Biochemist: Our target is a bacterial protein of the carboxymuconolactone decarboxylase family, and the binder is an antibody Fv.

Target sequence: MNLFDTLAVHKRLFWSWLPFSGMLLGGGRIPRQDTEMIILRVAYLCECEYELQHHTRIARRFRLDDVWQQKICSYPDYSGLTHRQEALLQAVDEMVLSRTISDDTWAELAVYLDKKQCVEFAMLVSQYEALATTIATLRIQTDFA

Starting Fv: VH: EVQLQESGPSLVKPSQTLSLTCSVTGDSNSLPGWSWIRKFPGNKLEYMGYIIYRDYTYYHPSLKSRISITRDTSKNQYYLQLNSVTTEDTATYYCASYTGTVWGAGTTVTVSS VL: DIVLTQSPATLSVTPGDSVSLSCRASQSVFIFLHWYQQKSHESPRLLIKYASTRESGIPSRFSGSGSGTDFTLSINSVETEDFGMYFCQQHSFRSSTFGGGTKLEIK

What is the site like?

Structural biologist: Its helices carry Y44, L45, L52, L97 and the acidic E49 and E94, while loops add E47 and the stretch from C73 to Y78. Target residues have no prefix; H: and L: mark the binder's heavy and light chains, each numbered sequentially. Every structure and effect here comes from computational prediction rather than measurement.

Biochemist: Each round is compared with the baseline, the best design so far. Is the swap L:R94K favourable or unfavourable for binding?

Structural biologist: Unfavourable, by prediction. L:R94, in CDR-L3, rests against E47 and hydrogen-bonds to it through its own backbone. Lysine keeps the charge, but the variant cannot be placed reliably on the target, so the contacts offer no explanation. Arginine stays.

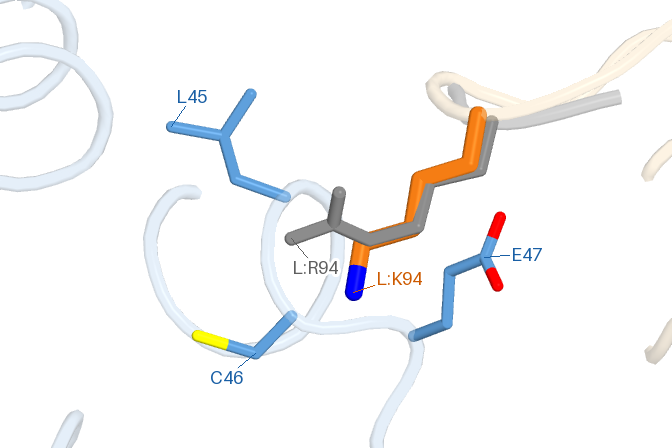
L:R94K near target L45, C46 and E47, with the old side chain gray, the new one orange and target residues blue. Throughout, dashed lines are the polar contacts of just the one model drawn; the text follows the consensus of the predictions, so the two can differ.

Biochemist: Would H:R54L/L:F93R hurt the binder's grip?

Structural biologist: Yes, it is expected to weaken binding, so neither swap is kept. H:R54, in CDR-H2, makes a salt bridge to E94 and a hydrogen bond to S98. L:F93, in CDR-L3, nestles among Y44, L45, Y75 and L97. The variant's position is uncertain; removing a charge pair or putting charge in a hydrophobic patch could each be responsible.

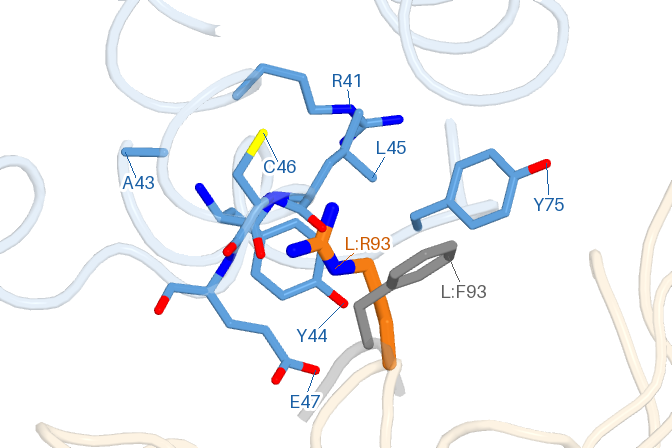
L:F93R laid onto the earlier design's pose, near target Y44, L45, E47 and Y75.

Biochemist: Is binding lower or higher after L:S95T?

Structural biologist: Neither; it is predicted to be essentially the same. This CDR-L3 serine only grazes E47, and threonine makes no lasting contact, so the extra methyl probably has little to act on. The baseline stands.

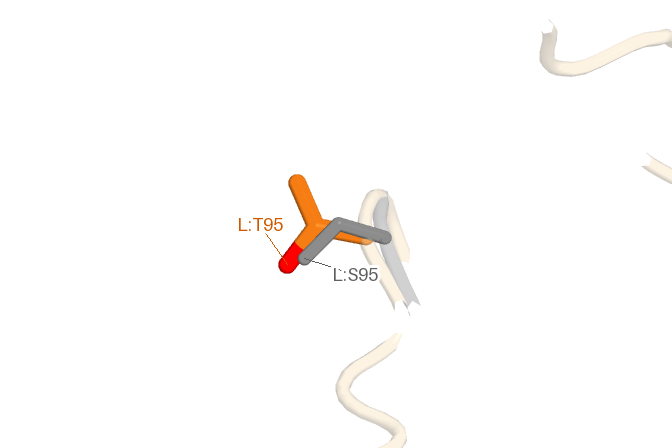
L:S95T, with no target residue close enough to draw.

Biochemist: Is the effect of H:T99S/L:F30E on affinity positive, negative or null?

Structural biologist: Negative, as modelled, and both are dropped. H:T99, in CDR-H3, just brushes S74 and D77, whereas L:F30, in CDR-L1, lies across E49, L52, Q53 and T56. No dependable arrangement emerges for the variant. Trading a ring for a negative charge beside E49 seems the likelier cause, though the swaps are not separated.

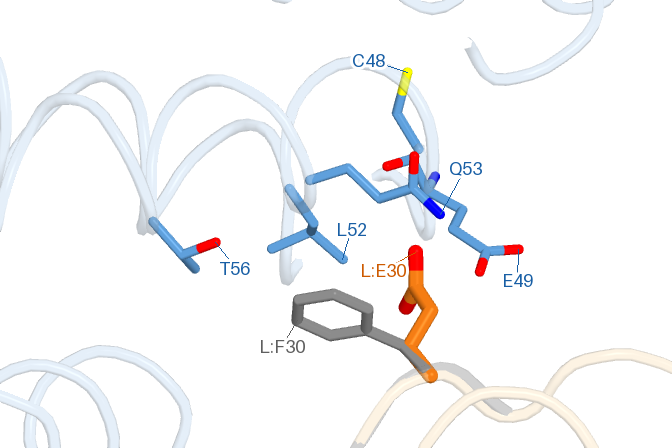
L:F30E overlaid on the earlier design's pose, beside target E49, L52, Q53 and T56.

Biochemist: What's the binding outcome of L:F93Q?

Structural biologist: A predicted reduction, so phenylalanine stays. The new contacts are uncertain, but a flexible, polar amide is presumably a poor substitute for a ring against Y44, L45, Y75 and L97.

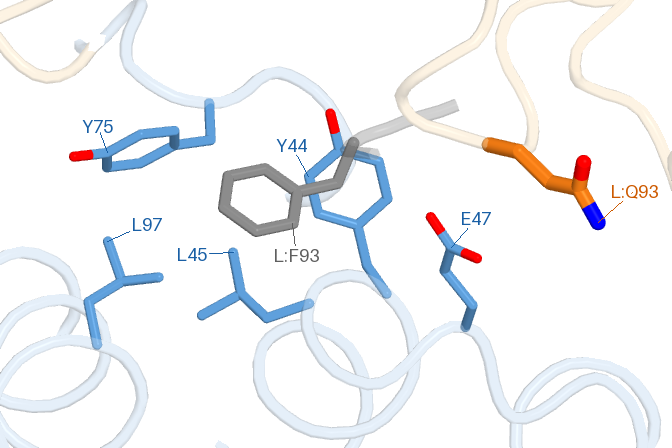
L:F93Q superimposed on the earlier design's pose, among target Y44, L45, Y75 and L97.

Biochemist: Is H:P32G/L:S28R favourable or unfavourable?

Structural biologist: Strongly favourable in the prediction, and it becomes the baseline. In CDR-L1, serine's hydrogen bond to E49 gives way to an arginine that lies against E49 and forms a salt bridge. In CDR-H1, proline's packing against P76 dwindles to a faint touch with glycine. The charge pair is a plausible reason, but glycine's flexibility could also contribute.

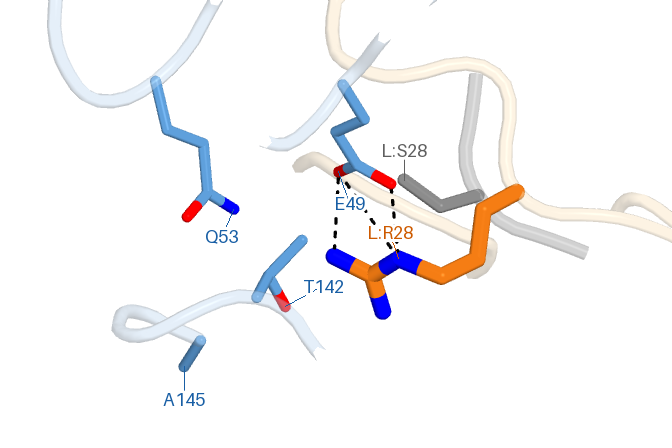
L:S28R with target E49, Q53, T142 and A145.

Biochemist: Would L:F32L/L:F93S loosen the grip?

Structural biologist: Yes, computed binding is far weaker, and the baseline holds. L:F32, in CDR-L1, contacts Y44, L52 and C73, sharing Y44 with L:F93. The variant has no trustworthy placement. Losing both rings probably strips away much hydrophobic contact, though I cannot apportion the damage.

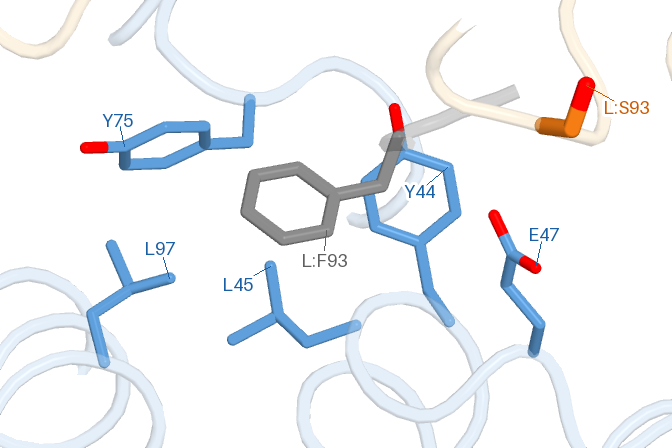
L:F93S laid onto the earlier design's pose, near target Y44, L45, Y75 and L97.

Biochemist: Is binding lower or higher after L:S92K?

Structural biologist: Higher, by prediction, so lysine joins the baseline. This CDR-L3 serine hydrogen-bonds to E47, while lysine lies against it instead. A positive charge near that acid may help, although no salt bridge appears. The gain comes despite losing L:R94's packing on E47 and H:Y56's hydrogen bond to the L97 backbone.

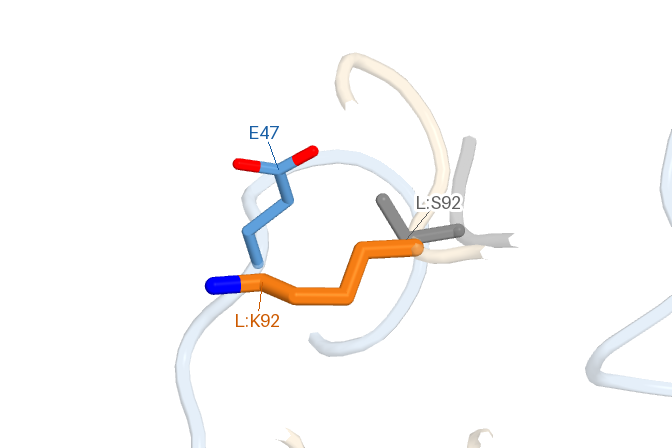
L:S92K beside target E47.

Biochemist: Is the effect of H:Y98L positive, negative or null?

Structural biologist: Sharply negative for modelled affinity, so tyrosine stays. In the baseline, this CDR-H3 residue hydrogen-bonds to Y44 and leans on Y75 and P76. Leucine's contacts cannot be assigned with confidence, but it lacks both the hydroxyl and the flat ring, and either could matter.

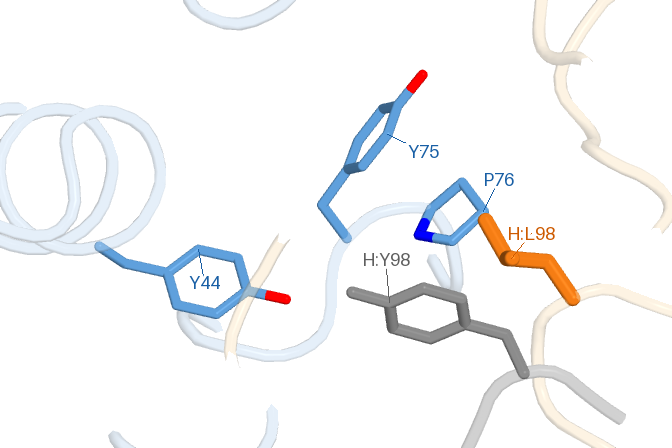
H:Y98L with target Y44, Y75 and P76.

Biochemist: What comes of H:L31S/H:R54K?

Structural biologist: An improvement in predicted binding, and both are carried forward. Lysine keeps arginine's salt bridge to E94. In CDR-H1, leucine skims D77, while serine skims P76 and Y78. Elsewhere, H:Y53 gains contact with Q90 and H:Y98 with S74, suggesting the loops settle a little differently. Neither swap can take sole credit.

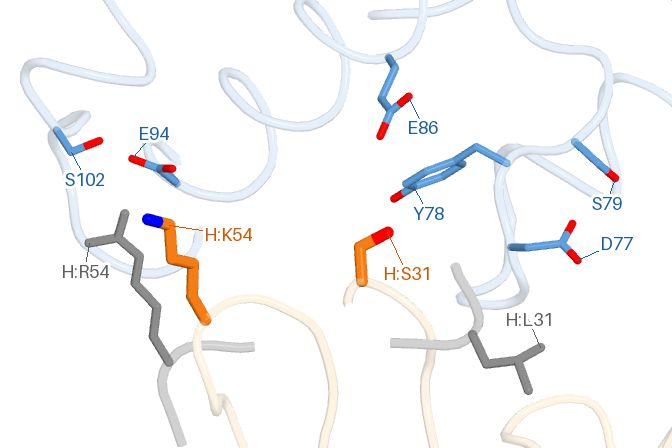
H:L31S/H:R54K with target D77, Y78 and E94 among the residues drawn.

Biochemist: Does H:S28P/L:R28S favour or disfavour binding?

Structural biologist: It is predicted to disfavour binding heavily, and is discarded. H:S28, in CDR-H1, has no stable target contact, while the light-chain swap removes the arginine paired with E49. That fits a valuable salt bridge, but the variant's placement is unresolved, and proline might also distort its loop.

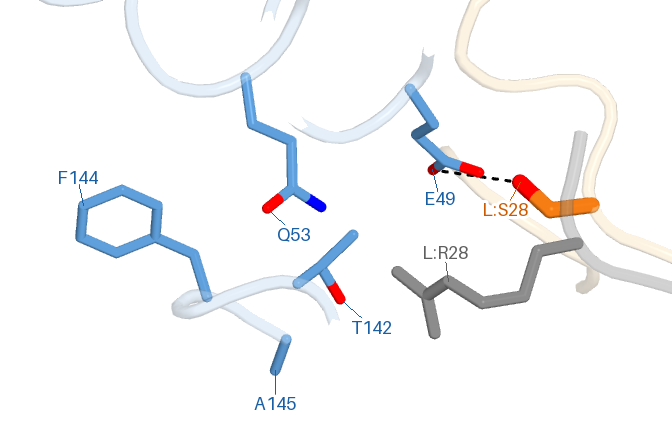
L:R28S near target E49, Q53 and F144.

Biochemist: Would L:F93R alone hurt the grip?

Structural biologist: Yes, binding is expected to weaken greatly, so the baseline is unchanged. Arginine lies against L45 and E47 and hydrogen-bonds to the L45 backbone, but gives up the ring's contacts with Y44, Y75 and L97. The heavy chain shifts too: H:Y56 leaves L97, and H:Y98 switches its hydrogen bond from Y44 to the Y75 backbone. The new contacts apparently cannot replace the aromatic packing.

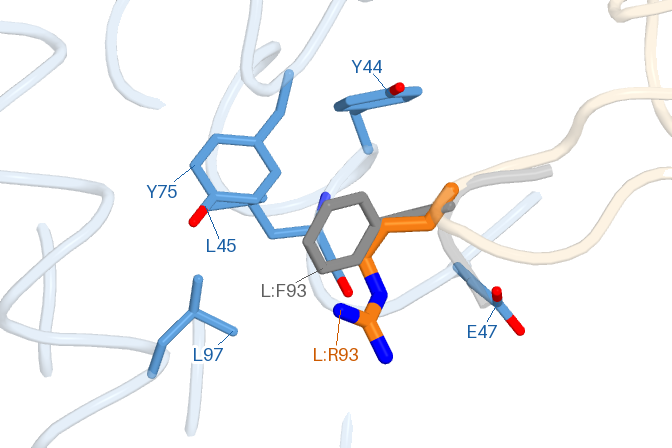
L:F93R among target Y44, L45, E47, Y75 and L97.

Biochemist: Is binding lower or higher after H:Y53H/L:F93R?

Structural biologist: Far lower, as computed, and neither is retained. H:Y53, in CDR-H2, sits against Y75 and Q90 and hydrogen-bonds to E94; histidine holds none of these steadily. L:R93 behaves as before. Since that swap is very costly alone, histidine's share is unclear.

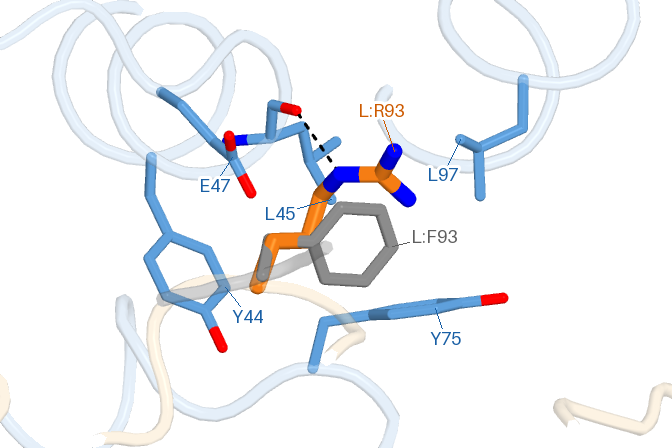
L:F93R in the double variant, with target Y44, L45, E47, Y75 and L97.

Biochemist: Is the effect of H:Y56F/L:R28Y positive, negative or null?

Structural biologist: Strongly negative for predicted affinity, so both are dropped. In CDR-H2, phenylalanine keeps tyrosine's contact with L97. L:Y28 rests on E49 and Q53 but cannot form arginine's salt bridge, and the bridge from H:K54 to E94 disappears too. Losing these charge pairs probably outweighs L:Y50's new contacts with S74, though neither swap is isolated.

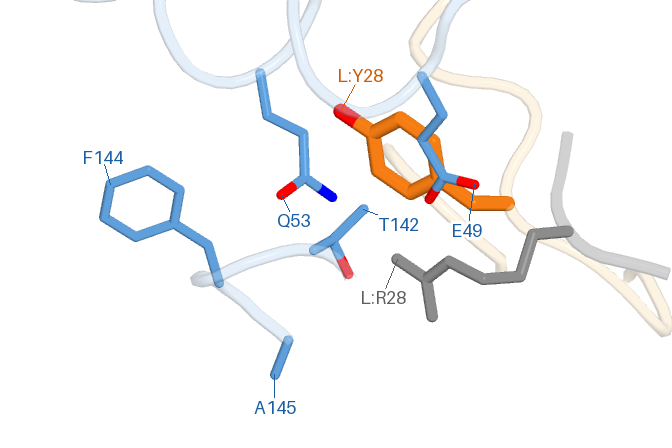
L:R28Y near target E49, Q53 and F144.

Biochemist: What's the binding outcome of H:G32F/H:Y53H?

Structural biologist: A large predicted reduction, leaving the baseline in place. Where glycine hardly reaches Y75 and P76, phenylalanine presses against D77. Histidine only grazes Y75 and P76, giving up tyrosine's packing and its hydrogen bond to E94. That loss, a bulky ring beside an acid, or both could explain it.

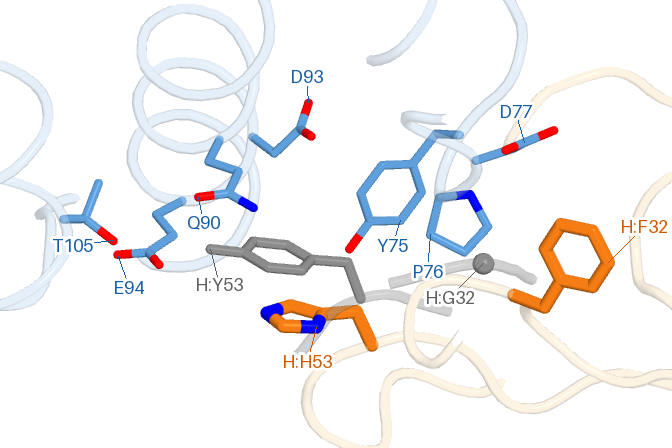
H:G32F/H:Y53H with target Y75, P76, D77, Q90 and E94.

Biochemist: Which design comes out best overall?

Structural biologist: The one carrying H:L31S/H:P32G/H:R54K/L:S28R/L:S92K. It is predicted to bind far better than the start, and its interface is modelled with confidence.

Final Fv: VH: EVQLQESGPSLVKPSQTLSLTCSVTGDSNSSGGWSWIRKFPGNKLEYMGYIIYKDYTYYHPSLKSRISITRDTSKNQYYLQLNSVTTEDTATYYCASYTGTVWGAGTTVTVSS VL: DIVLTQSPATLSVTPGDSVSLSCRASQRVFIFLHWYQQKSHESPRLLIKYASTRESGIPSRFSGSGSGTDFTLSINSVETEDFGMYFCQQHKFRSSTFGGGTKLEIK

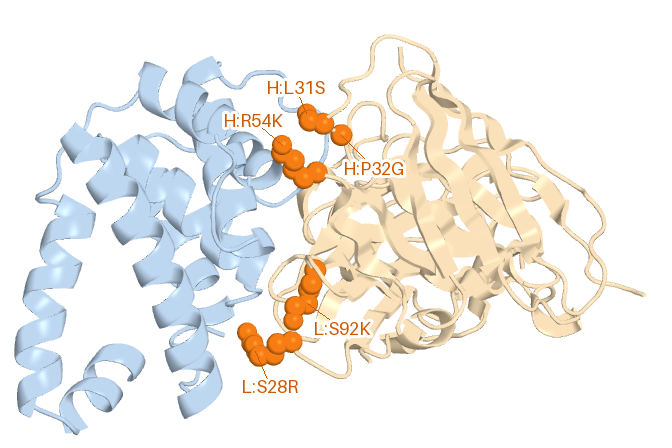
The final complex, with the target pale blue, the binder pale orange and side chains that differ from the start as orange spheres.

Biochemist: So what does this target want from a binder?

Structural biologist: The predictions favour an aromatic core flanked by positive charges. Single swaps best support phenylalanine at L:93, against Y44, L45, Y75 and L97, and tyrosine at H:98, bonded to Y44. The rings of L:F30, L:F32 and H:Y53 also look important, though that evidence comes from paired swaps.

Around them, the favoured design puts L:R28 at E49, L:K92 at E47 and H:K54 at E94, with small residues at H:31 and H:32. Charge alone does not suffice, since L:94 prefers arginine to lysine. The predictions argue against polar or charged side chains at L:93, leucine at H:98 and, less certainly, an acid beside E49 or the loss of its arginine partner.